Scientist: The target is a plasmid stabilization protein from Chryseobacterium: MRIIFSEIASRSYEDIIEFLSRNWTEKEISLFIDEAEKVAEKLKKGKFNLYQKYSHNVRSALIGKKHVRMFFRKESEDLIKVLLFFDMRQDPQKLLDLLS

The starting minibinder is: MSLSKIRKIVLKVVKLAENIKEGEIKKILKEALKVLKEVKEDFNNELEDIIEEYYSPGGYKKLMKKASELALKAYKKYFIKYFEEN

What is the site like?

Colleague: It is mostly helical, with a strand at target I3 to F5. The target's F5, Y13, I17, I29 and I33 offer hydrophobic surface amid charged residues such as R22, E26 and E37. All structures and effects on binding here are computed rather than measured.

Scientist: Each mutant is compared with the best design so far, the reference. What does binder substitution N44→S, in helix 3, do to binding?

Colleague: Essentially nothing is predicted to change. Neither version can be placed reliably on the target, so the start remains the reference.

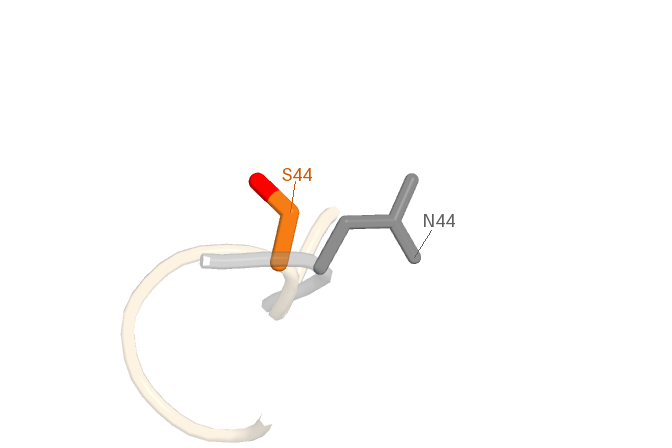
N44→S, with the old binder overlaid on the new pose, the old side chain gray and the new orange; target residues, blue elsewhere, are too distant to draw. Here and below, any dashes link polar atoms that lie close in one sampled model; some don't hold up in repeat predictions, and the text doesn't count them.

Scientist: Does I6→L + K40→N + K76→A, in helix 1, a loop and helix 4 respectively, leave affinity as it was?

Colleague: No, predicted affinity rises greatly, making this the reference. A76 nestles against target Y13, E14 and I17, while L6 and N40 make no lasting target contact. Removing a long, charged lysine may let helix 4 settle in, though no substitution can be credited individually.

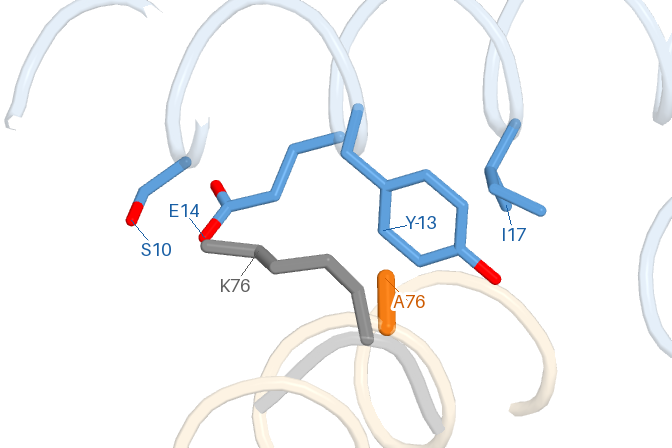
K76→A beside target S10, Y13, E14 and I17.

Scientist: In helix 4, L72 touches target I17, S21 and I29; Y75 touches target I33 and hydrogen-bonds to E37; F79 touches target F5, Y13, A36 and E37. Is L72→M + Y75→R + F79→L a weaker or stronger partner?

Colleague: Much weaker in the prediction, with no dependable binding mode. Putting arginine's charge against target I33 is one possible cause.

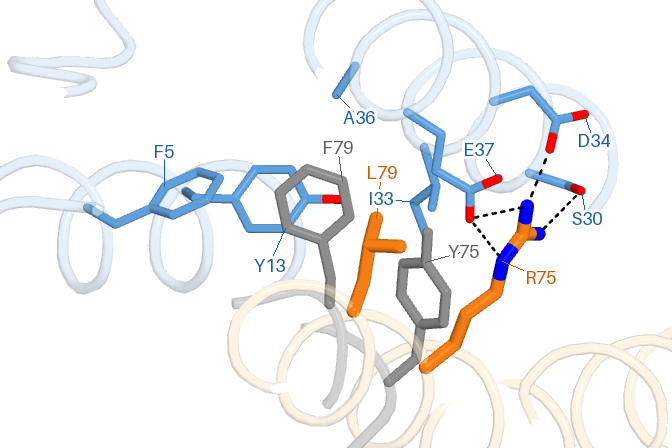
F79→L and Y75→R with target F5, Y13, I33, A36 and E37.

Scientist: Is L72→G alone, at that leucine against target I17, S21 and I29, an upgrade or a downgrade?

Colleague: A large predicted downgrade, with no convincing complex. Glycine probably both empties a hydrophobic contact and loosens the helix.

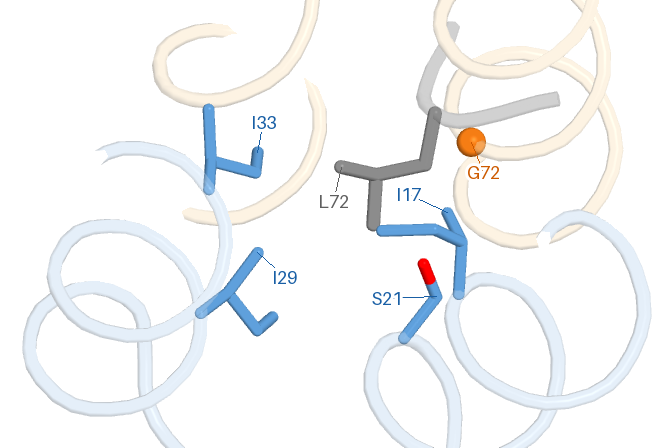
L72→G with target I17, S21, I29 and I33.

Scientist: Binder E18, in helix 1, rests on target T25 and E26 and hydrogen-bonds to the latter's backbone. Does E18→D weaken binding?

Colleague: Not weaker, just equivalent, as modelled. Aspartate loses the packing but keeps the hydrogen bond, which may be what matters. The reference keeps E18.

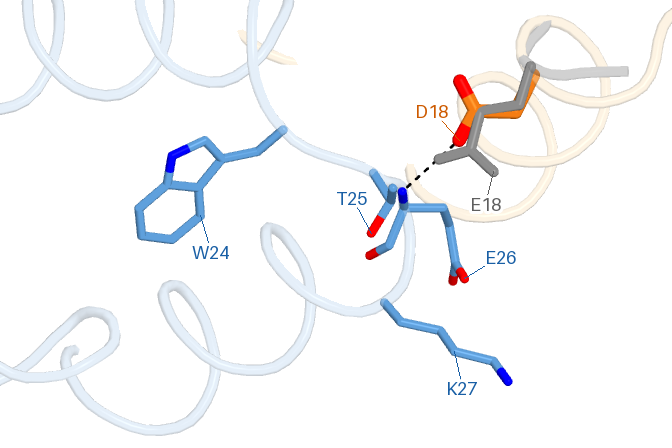
Binder E18→D near target W24, T25, E26 and K27.

Scientist: F83, in helix 4, lies against target F5, E37, A40 and E41. How does binding shift, if at all, with F83→I?

Colleague: Predicted binding hardly shifts, so F83 stays. Isoleucine meets target I3, F5 and A40, and its backbone hydrogen-bonds to K44, while binder F79 loses target A36. The gains and losses seem to balance.

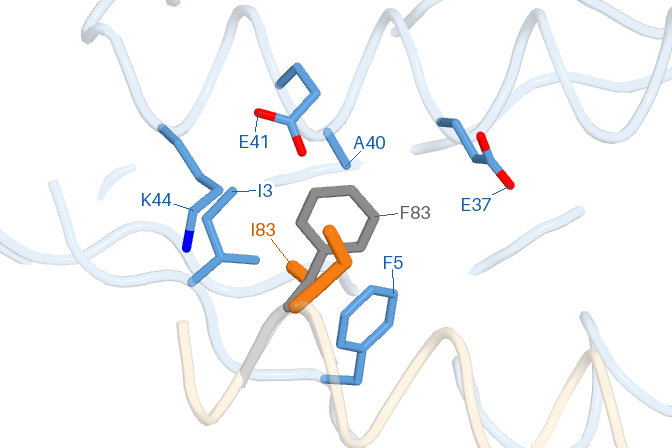
F83→I among target I3, F5, E37, A40, E41 and K44.

Scientist: L11, in helix 1, touches target E26 and S30. E69, in helix 4, forms a salt bridge with target R22 but sits against the like-charged target E18. Binder L72 covers the patch around target I17. What follows from L11→F + E69→N + L72→N?

Colleague: Computed binding becomes far weaker, and the placement is uncertain. A polar residue at 72 plausibly sacrifices hydrophobic packing, as glycine would, though the lost charge or bulkier residue 11 could contribute.

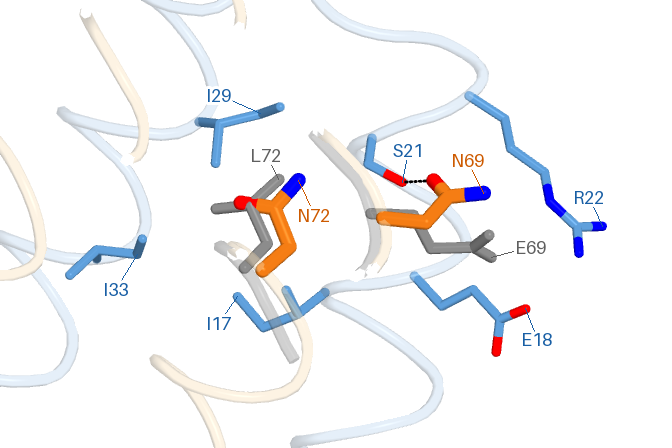
L72→N and E69→N with target I17, E18, S21, R22 and I29.

Scientist: Does L11→H, at that contact with target E26 and S30, leave affinity intact?

Colleague: No, predicted affinity drops. Histidine hydrogen-bonds to both but packs only against E26. Those bonds may not repay the cost of stripping water from polar groups.

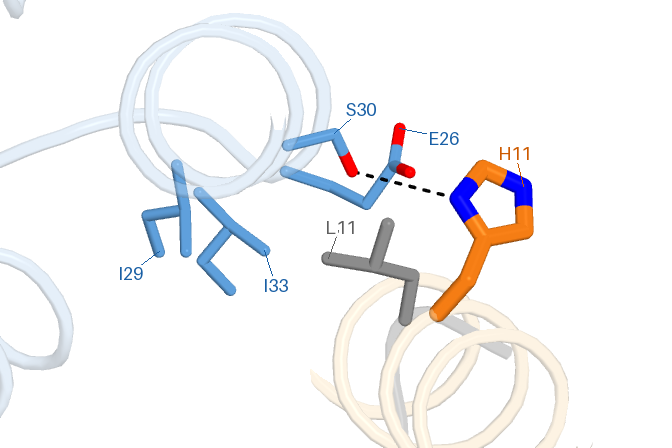
L11→H with target E26, I29, S30 and I33.

Scientist: I80, in helix 4, touches target F5 and S10. Is I80→L a weaker or stronger partner?

Colleague: Neither, by the prediction, so I80 stays. Leucine also reaches target Y13 and E14, while binder K77 loses E14. Similar size and hydrophobicity probably make the two interchangeable.

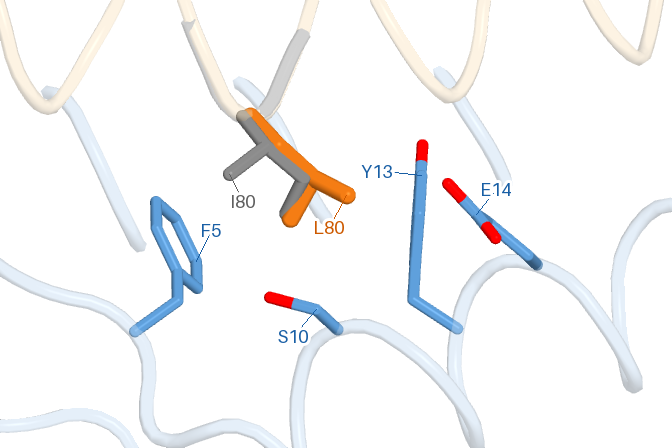
I80→L with target F5, S10, Y13 and E14.

Scientist: E84, in helix 4, lies on target I4 and F5 and hydrogen-bonds to F5's backbone. Binder E18 holds target E26's backbone, and binder I80 meets target F5 and S10. Is E18→V + I80→K + E84→Y an upgrade or a downgrade?

Colleague: A steep predicted downgrade, without a reliable arrangement. It may reflect losing both glutamates' backbone bonds while putting charge on a hydrophobic contact, but these effects can't be separated.

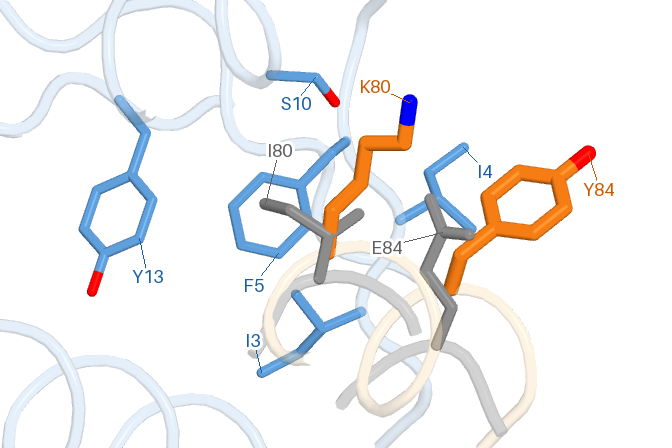
E84→Y and I80→K with target I3, I4, F5, S10 and Y13.

Scientist: Binder L72 and A76 share target I17, and binder Y75 bonds to target E37. Does L72→F + Y75→F + A76→F make a weaker binder?

Colleague: Yes, far weaker as modelled, with no trustworthy fit. Two added rings may crowd the interface, and position 75 loses its hydrogen-bonding hydroxyl.

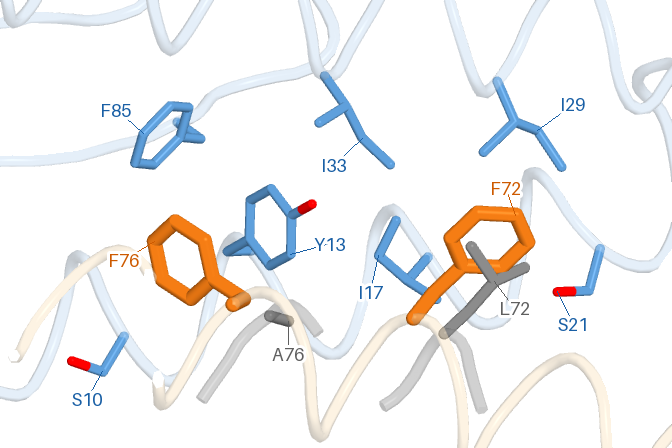
L72→F and A76→F with target Y13, I17, S21, I29 and I33.

Scientist: How does binding shift with I80→F, at the isoleucine against target F5 and S10?

Colleague: Downward, in the prediction. The ring keeps both contacts and adds target Y13, but binder A76 loses target E14 and I17, and binder K77 also loses E14. The extra bulk seems to prop the helix away.

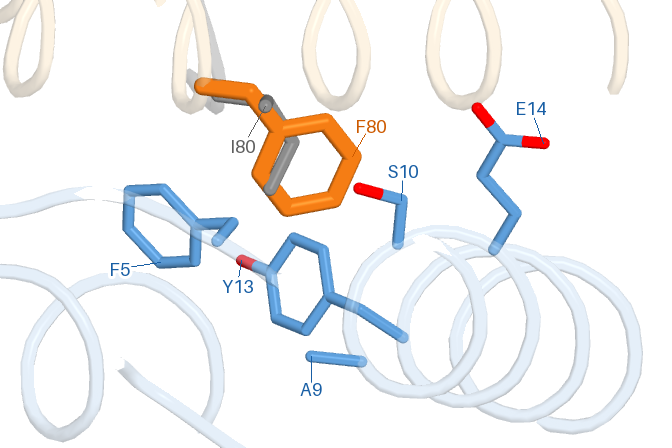
I80→F with target F5, S10, Y13 and E14.

Scientist: Binder F79 spans target F5, Y13, A36 and E37. What consequence does F79→V have?

Colleague: Predicted binding becomes stronger, and this mutant becomes the reference. Valine touches only target E37, which binder L3 no longer reaches. The contacts don't explain the gain, though a smaller side chain might ease crowding.

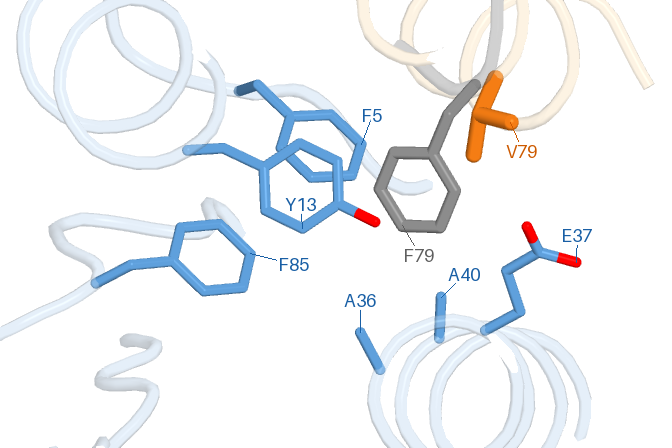
F79→V with target F5, Y13, A36, E37 and A40.

Scientist: V14, in helix 1, touches target E26. Binder F83 now covers target F5, E37, A40, E41 and K44, and binder E84 holds the target strand. Does V14→K + F83→M + E84→F preserve affinity?

Colleague: No, computed affinity falls sharply, and the complex is poorly defined. Phenylalanine's side chain cannot hydrogen-bond to the strand, but disturbed packing at 14 or 83 could equally be responsible.

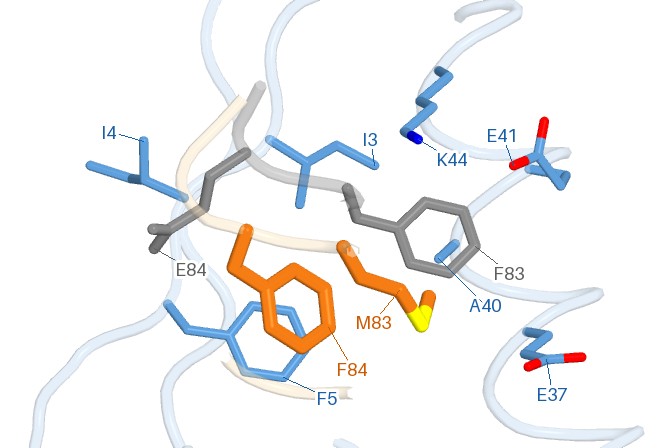
F83→M and E84→F with target I4, F5, A40, E41 and K44.

Scientist: Binder I20 sits in a loop, with no persistent target contact. Is I20→P an upgrade or a downgrade?

Colleague: A large predicted upgrade, and the new reference. Proline makes no persistent contact either, while binder E69 shifts its packing from target E18 to R22. That hardly explains so large a gain; proline may stiffen the loop in a favorable shape.

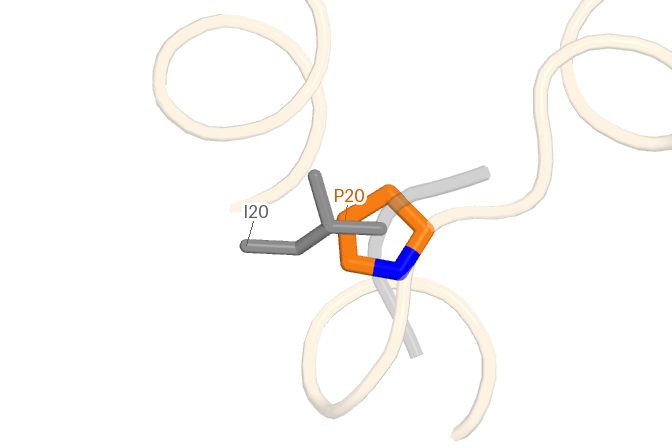
I20→P, with no target residue near enough to draw.

Scientist: In this reference, N44 in helix 3 has no stable contact with the target. Does N44→S weaken binding now?

Colleague: It is predicted to be equivalent, so N44 stays. Serine also stays off the interface, which likely explains the tolerance, although binder E69 loses its packing against target R22.

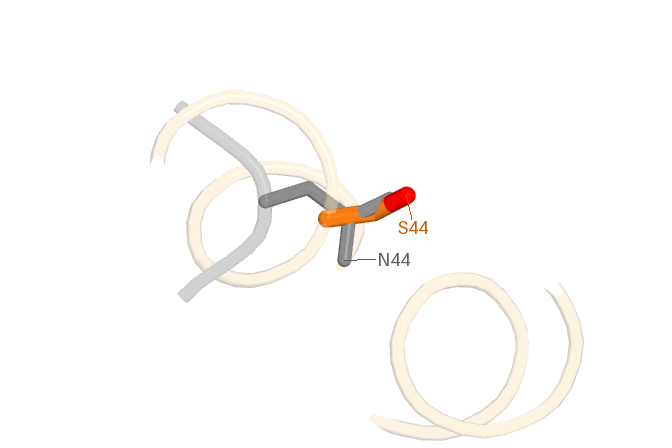
N44→S, with no target residue within drawing range.

Scientist: Binder E84 still lies on target I4 and F5, bonded to F5's backbone. How does binding shift with E84→R?

Colleague: No real shift is predicted, so E84 stays. Arginine only grazes target I3 and I4. Meanwhile binder K65 hydrogen-bonds to target R22's backbone, binder E69 and V79 gain target S21 and Y13 respectively, and binder K77 loses target E14. Those gains may offset the lost strand bond.

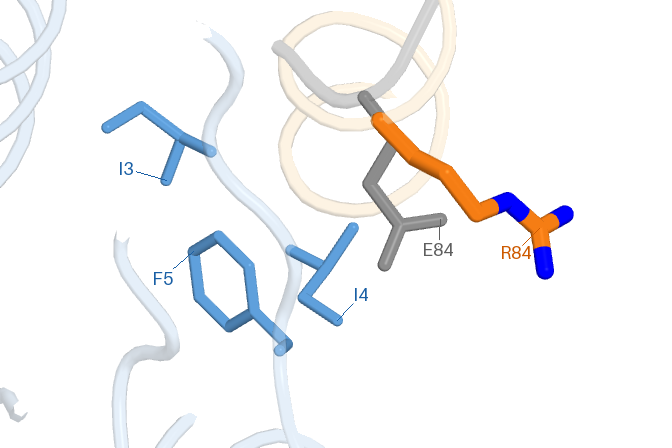
E84→R beside target I3, I4 and F5.

Scientist: Y78, in helix 4, makes no consistent target contact. Is Y78→F a weaker or stronger partner?

Colleague: Apparently neither, as computed, and the reference stands. Phenylalanine doesn't engage the target either, so the hydroxyl seems dispensable.

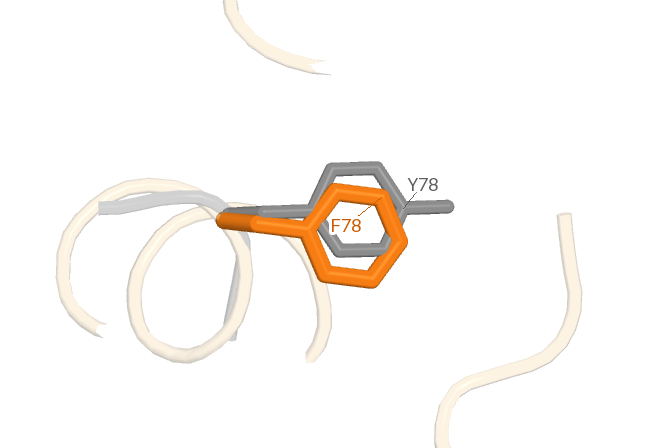
Y78→F, with no target residue close enough to show.

Scientist: Which design is best overall?

Colleague: The one carrying I6→L + I20→P + K40→N + K76→A + F79→V, predicted to bind far better than the start, with a confidently modelled interface: MSLSKLRKIVLKVVKLAENPKEGEIKKILKEALKVLKEVNEDFNNELEDIIEEYYSPGGYKKLMKKASELALKAYAKYVIKYFEEN

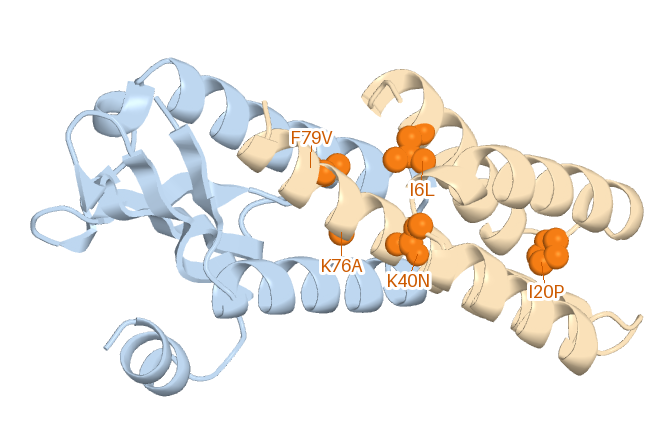
The final complex, with the target pale blue, the binder pale orange and side chains that differ from the start as orange spheres.

Scientist: So what does this target want from a binder?

Colleague: The predictions favor a helix 4 face with carefully sized hydrophobic residues: leucine at 72 against target I17 and I29, small alanine at 76, valine over phenylalanine at 79, isoleucine or leucine at 80, and phenylalanine or isoleucine at 83 against target F5. Helix 1 adds packing from L11 and V14, and proline is favored at loop position 20.

Polar contacts surround that core. Binder R7 forms salt bridges with target D34 and E37, binder E69 pairs with target R22, binder Y75 bonds to target E37, and either acidic residue at binder 18 holds target E26's backbone. Binder E84's bond to the strand appears replaceable.

The predictions disfavor glycine at 72, histidine at 11 and phenylalanine at 80. Less certainly, since the evidence comes from combined substitutions, they argue against rings at 72 and 76 and against adding polar or charged side chains to the hydrophobic face.